How does a small protein grip a helical surface where greasy side chains lie among acidic ones? Covering leucines and aromatic rings is generally favorable, but the neighboring glutamates need water or polar partners. That is the problem posed by this site on an ABC transporter ATP-binding protein from Gammaproteobacteria.

Target sequence: MKNDRTSKPKSVKLSYKEQRELEQLPQLLEELETKITALQAEIADPAFFQQAHDITDAKLKALADTEAELETAFLRWEELEEKKNLTDGKA

Starting 90-residue minibinder: QKKKKKKKKEKAKRILKLFREALESIYSELLELIRNGDGKSAIELFATVLLPFMREMLENGDAEQVREFFKLYRKAREELFNEILEAARQ

This is the structural model for those sequences.
């Protein structure tokens, strides 16, 4: 006789907090892409590297940091979207 | 529910096709701006034309479709930026 009651995992539903987060991530992704565009446009200015090294280094770091934020936000969106698709109870 | 998901997936497929076509269609204008020393305008044109596709993909695509879009968008953006920096060194 097989005992099915010991069998977990249960399907995982998005929590209220997770659902809110998923709803907000598209706007965050767009905002981060827009910030990357603005930083790249500044760095593309011919006069950019005429500034002090402290200023140029900070801007290059801000670009890299923003790119990392975008990657993190996208991976989080992907995680939540895949979790949502598995739960089937999303209606 | 299944009908709505299928319609979104098909819409996302069309959106991804249109994104690829839009990227191809602006390519010579981007290069002309870079050649004229206007890398800032090239970056801004790229974002103005192509970034709206990201919203459409996030609203309609499944994870696989959005991953494909994001990979293509980032690659194109980085290639554009590198070309601008290389042109500035000449």
């Amino acid at each position: 006789m097989k005992n099915d009651r010991t069998s977990k995992p249960k399907s995982v539903k998005l929590s209220y907090k997770e659902q809110r987060e998923l709803e907000q991530l598209p706007q965050l992704l767009e905002e981060l892409e827009t910030k990357i565009t603005a930083l790249q446009a500044e760095i593309a200015d011919p006069a950019f590297f005429q500034q002090a090294h402290d200023i140029t280094d900070a801007k290059l770091k801000a670009l890299a940091d923003t790119e990392a934020e975008l990657e993190t936000a996208f991976l989080r969106w992907e995680e939540l979207e895949e979790k949502k698709n598995l739960t089937d109870g999303k209606a | 529910q299944k009908k709505k998901k299928k319609k979104k997936k098909e819409k996302a497929k069309r959106i991804l096709k249109l994104f690829r076509e839009a990227l191809e269609s602006i390519y010579s204008e981007l290069l002309e701006l870079i050649r004229n020393g206007d890398g800032k305008s090239a970056i801004e044109l790229f974002a103005t034309v192509l970034l709206p596709f990201m919203r459409e993909m996030l609203e309609n695509g499944d994870a696989e479709q959005v991953r494909e879009f994001f990979k293509l968008y980032r690659k194109a953006r980085e290639e554009l930026f590198n070309e601008i920096l290389e042109a500035a060194r000449q």

All structures and outcomes here are predictions from modeled interfaces, not measurements.

The binder meets the target with its second and third helices. Its L58, V66, F70 and F81 cover hydrophobic patches, while its R55, R67, R74 and R77 pair with glutamates. Each trial makes substitutions in the parent, the best binder so far, and is compared with it.

What does E21→K do in the binder's first helix?

Prediction: It ranks far lower. Neither side chain keeps steady contact with the target, yet the binder shifts and its K40 meets target A44. The contacts do not explain the loss.

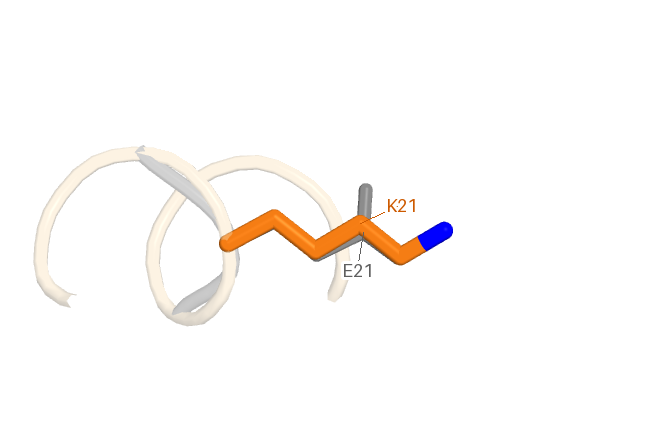
E21→K, with no target residue near enough to draw; close-ups show old side chains in gray, new ones in orange and target residues in blue. Each close-up shows one of several predicted models, with close polar atoms joined by dashes; the discussion ignores those that don't recur across predictions.

How does F81→Q fare in the third helix?

Prediction: It is expected to hurt badly. The phenylalanine rests against target Q40, I43 and L63, whereas glutamine only grazes target I43, L60 and L63 in a shifted pose. A polar amide is probably poor cover for this greasy patch.

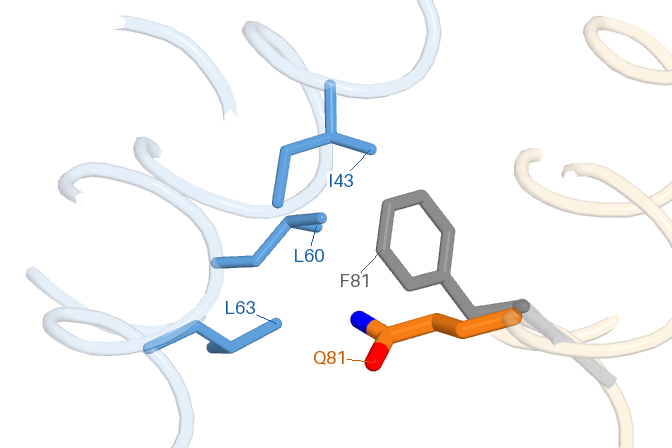
F81→Q beside target I43, L60 and L63.

What about E44→L, L51→Q and R55→H together in the second helix?

Prediction: The calculation strongly disfavors the trio. As the binder moves, its L44 settles against target A44, but Q51 mostly loses the leucine's contact with target E33. H55 hydrogen-bonds to that glutamate, giving up arginine's salt bridge to target E30. These losses may outweigh the gain, though no single substitution can be blamed.

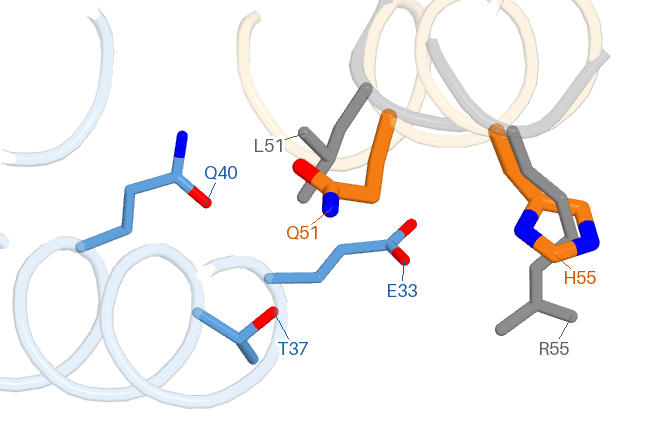
L51→Q and R55→H with target E33, T37 and Q40.

What follows from D62→G, in the loop between the binding helices?

Prediction: This is a much poorer predicted binder. Aspartate brushes target W77 and glycine brushes target E78, so contacts explain little. Glycine may make the loop too flexible.

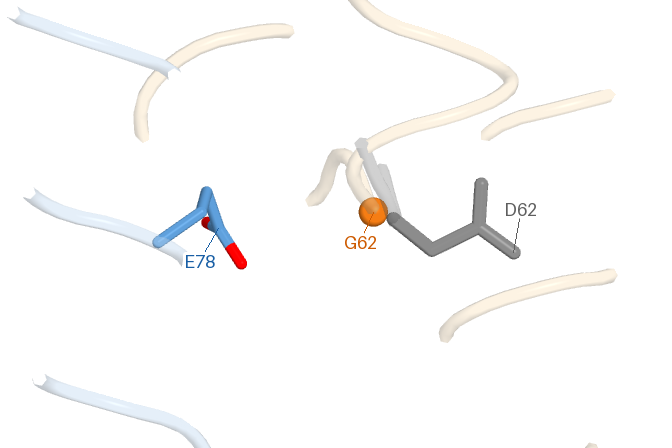
D62→G near target E78.

How does L58→F play out, late in the second helix?

Prediction: It is predicted to weaken binding sharply. Leucine fits against target P26, L29 and W77. Phenylalanine keeps the latter two but trades P26 for target F74, and the binder is displaced. Shape seems to matter here as well as hydrophobicity.

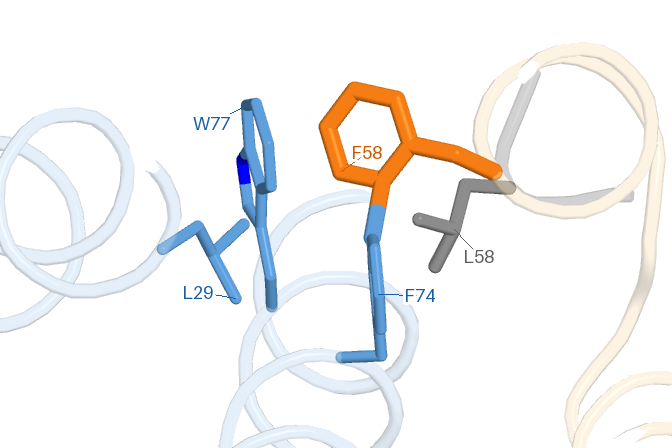
L58→F among target L29, F74 and W77.

What happens with R77→S in the third helix?

Prediction: It ranks far higher and becomes the parent. Arginine forms a salt bridge with target E33 and lies against target I36 and Q40; serine simply hydrogen-bonds to Q40. Elsewhere, binder M54 gains contact with target E30, binder R67 reaches target F74, and binder R74 switches from target E71 to E67. The smaller residue may let the helices seat more comfortably, repaying the lost charge pair.

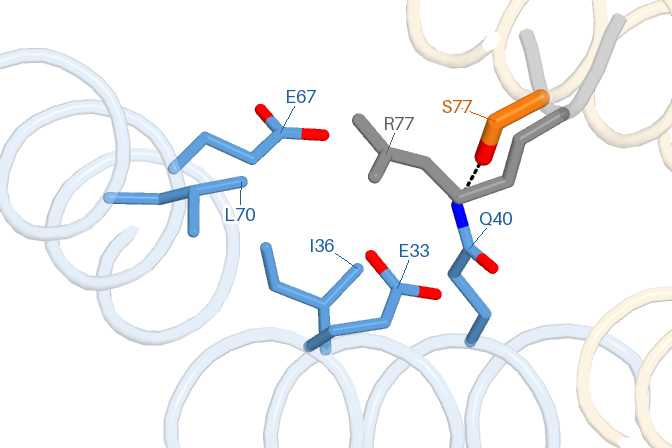
R77→S with target E33, I36, Q40, E67 and L70.

And A63→R, at the start of the third helix?

Prediction: It is expected to hurt considerably. Alanine sits against target E82, but arginine lands on target L75 without pairing with the nearby acids. The binder moves, and its K40, A47 and M54 lose contacts. The long side chain may not fit here.

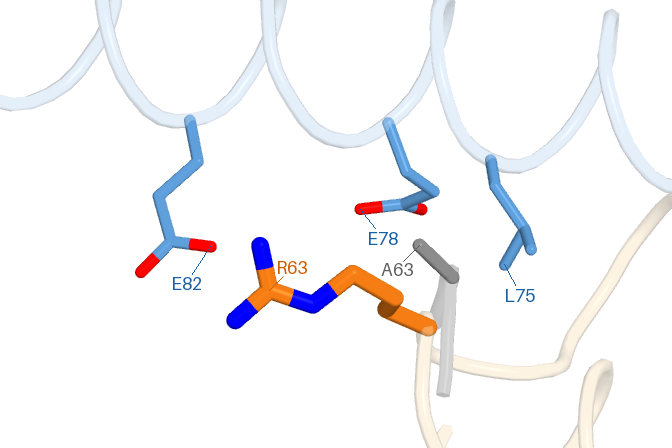
A63→R near target L75, E78 and E82.

What is the effect of R55→K in the second helix?

Prediction: The variant ranks far below the parent. Arginine lies along target E30 and forms a salt bridge, while lysine hardly reaches it. The charge is unchanged, so arginine's reach and broad hydrogen-bonding tip probably matter.

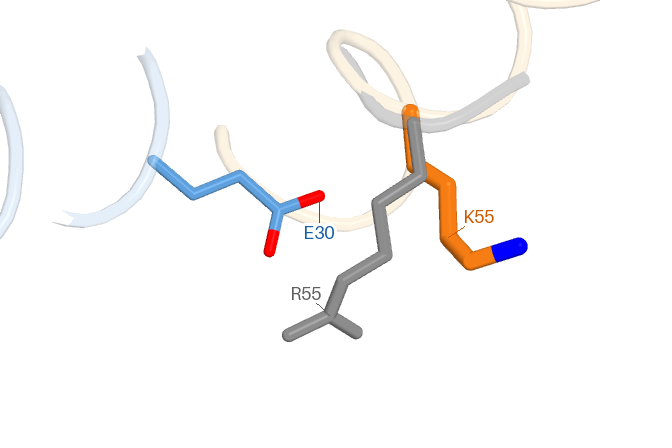
R55→K facing target E30.

Where does the loop substitution G61→W lead?

Prediction: It is heavily disfavored by the calculation. Glycine lightly touches target W77, and the tryptophan variant cannot be placed reliably on the target. The turn may need glycine's backbone freedom or lack room for a large ring.

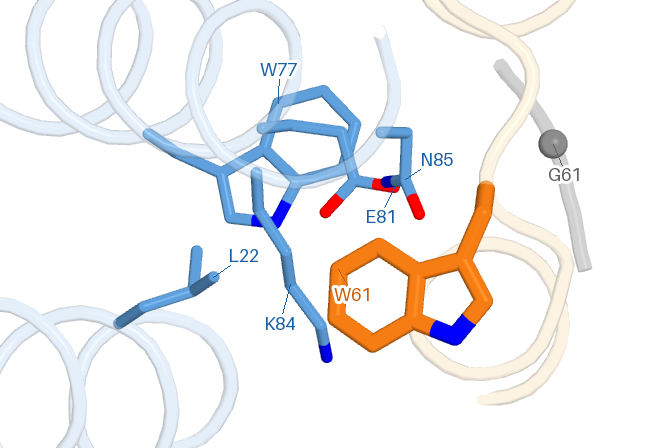
G61→W laid onto the parent's pose, with target L22, W77, E81, K84 and N85.

How do K40→V, A63→T and Y73→R fare together?

Prediction: They are expected to help, and all three carry forward. In the second helix, V40 adds target A44 to lysine's contact with target A41, a natural match of small nonpolar groups. T63 hydrogen-bonds to target E82 and extends alanine's footprint to target W77, E78 and E81. In the third helix, R73 replaces tyrosine's hydrogen bond to target E33 with a salt bridge and also touches target L70. Binder R74 loses target E67 and pairs with E71 again. Each substitution looks plausible, but their contributions cannot be separated.

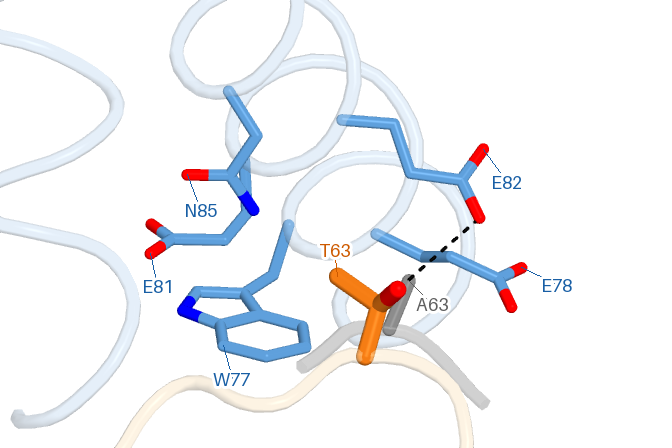
A63→T with target W77, E78, E81, E82 and N85.

What does M54→R bring to the second helix?

Prediction: It is a poorer predicted binder. Methionine leans on target E33; arginine touches both E30 and E33 without a salt bridge to either. Binder L50 and L51 lose contact with E33, suggesting that the newcomer disturbs its neighbors without satisfying its charge.

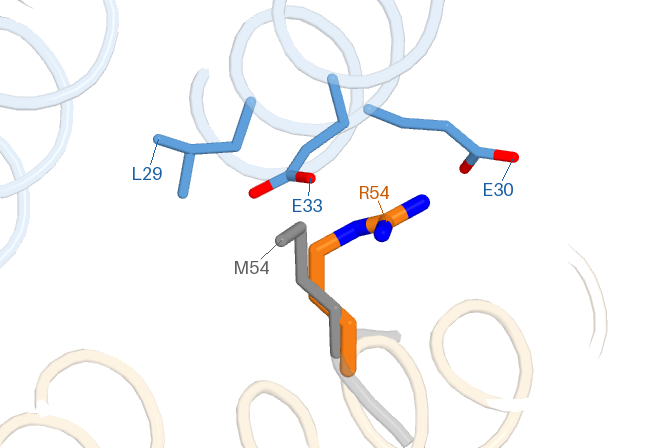
M54→R beside target L29, E30 and E33.

What comes of combining L58→Y, R73→L and I84→A?

Prediction: The combination ranks much lower. No dependable complex emerges, so new contacts are unknown. The substitutions remove the leucine fitted against target P26, L29 and W77, the charge paired with target E33, and the isoleucine covering target A44. Any could contribute.

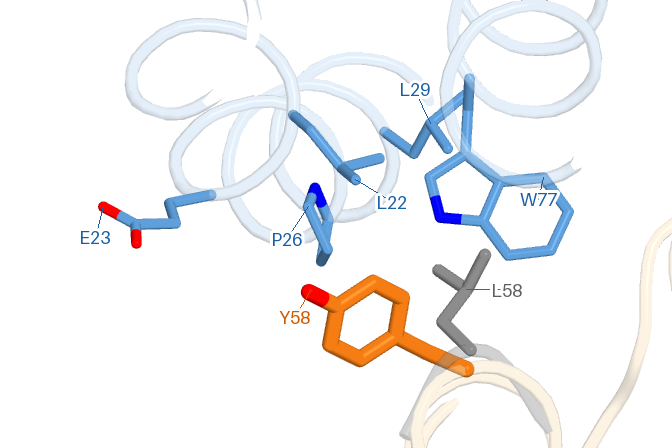
L58→Y laid onto the parent's pose, with target L22, E23, P26, L29 and W77.

What about R67→G in the third helix?

Prediction: Modeled binding weakens greatly. Arginine rests on target F74 and bridges to both E78 and E82, whereas glycine only skims F74. Losing both charge pairs is a likely cause, and glycine may also loosen the helix.

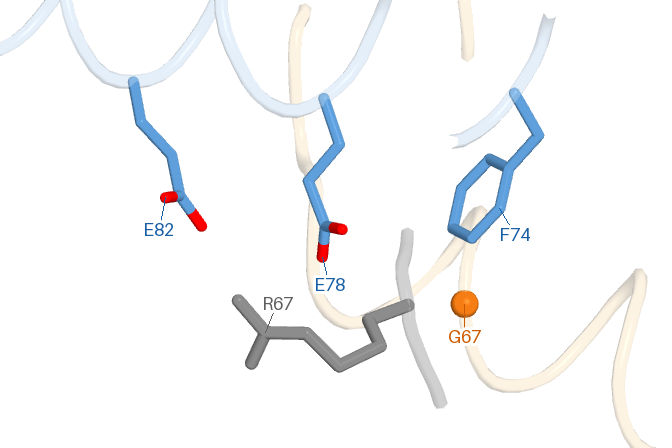
R67→G with target F74, E78 and E82.

How does the binder respond to R55→K, R74→K and F81→K?

Prediction: The calculation puts it far behind the parent. K55 touches target E30 without the salt bridge, K74 scarcely meets arginine's former partner, target E71, and K81 loses the patch around target I43 and L63. The binder slides, pulling its V40 off target A41 and A44. Blame cannot be divided, though R55→K alone already ranked much lower in an earlier parent.

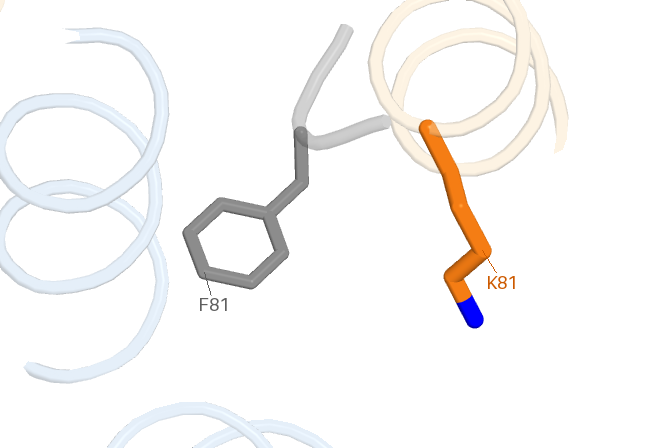
F81→K, with no target residue near enough to draw.

What do V66→Y, R67→E and F81→Y do along the third helix?

Prediction: Together they are expected to hurt severely. Y66 keeps valine's contacts with target F74 and W77 and adds a hydrogen bond to target E33. However, E67 puts negative charge near target E78 where arginine had salt bridges, and Y81 retains only a faint touch on target L63 as the pose changes. Repulsion and lost packing are both plausible causes.

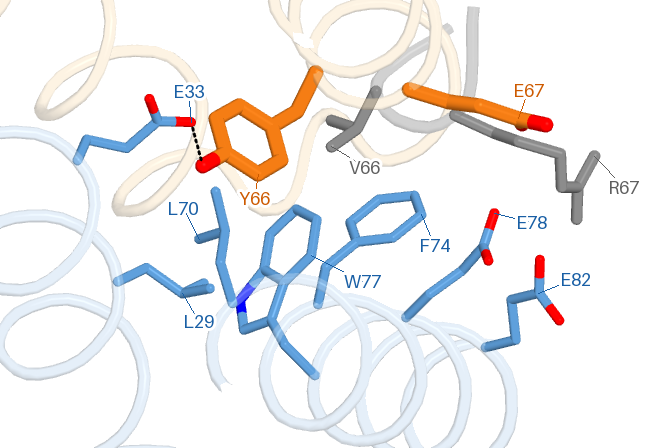
V66→Y and R67→E with target L29, E33, L70, F74, W77, E78 and E82.

What happens with R67→L?

Prediction: It ranks far lower, with no trustworthy pose. Leucine suits helices and could in principle cover target F74, but cannot pair with target E78 or E82. Alongside the glycine result, this suggests that the position needs arginine's charged tip.

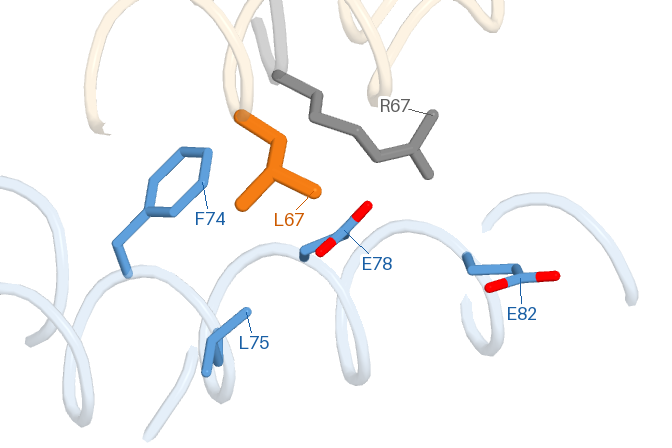
R67→L near target F74, L75, E78 and E82.

The best design overall carries K40→V, A63→T, Y73→R and R77→S. It ranks far above the start, with a confidently modeled interface.

Final sequence: QKKKKKKKKEKAKRILKLFREALESIYSELLELIRNGDGVSAIELFATVLLPFMREMLENGDTEQVREFFKLRRKASEELFNEILEAARQ

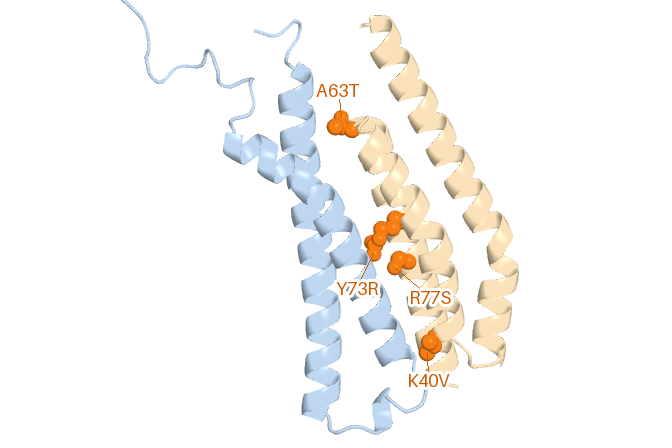
The final complex, with the target pale blue, the binder pale orange and side chains that differ from the start as orange spheres.

The predictions favor well-fitted hydrophobic residues on this target's greasy patches: binder L58 against P26, L29 and W77, and binder F81 against Q40, I43 and L63. Binder V66 and F70 cover the area around target F74, though neither was varied alone. For the acids they favor arginine, at binder position 55 for E30 and 67 for E78 and E82; binder R73 and R74 supply further pairs with E33 and E71.

Compact side chains complete the favored design: S77 facing target Q40 and, supported only as part of a combination, T63 at target E82 and V40 on target A41 and A44. The predictions argue against larger rings at binder position 58, polar groups at 81, lysine at 55, and disturbing the binder's G61, D62 or E21. They also discourage adding arginine wherever an acid is near, since it ranks lower at binder positions 54 and 63, and serine outranks it at 77.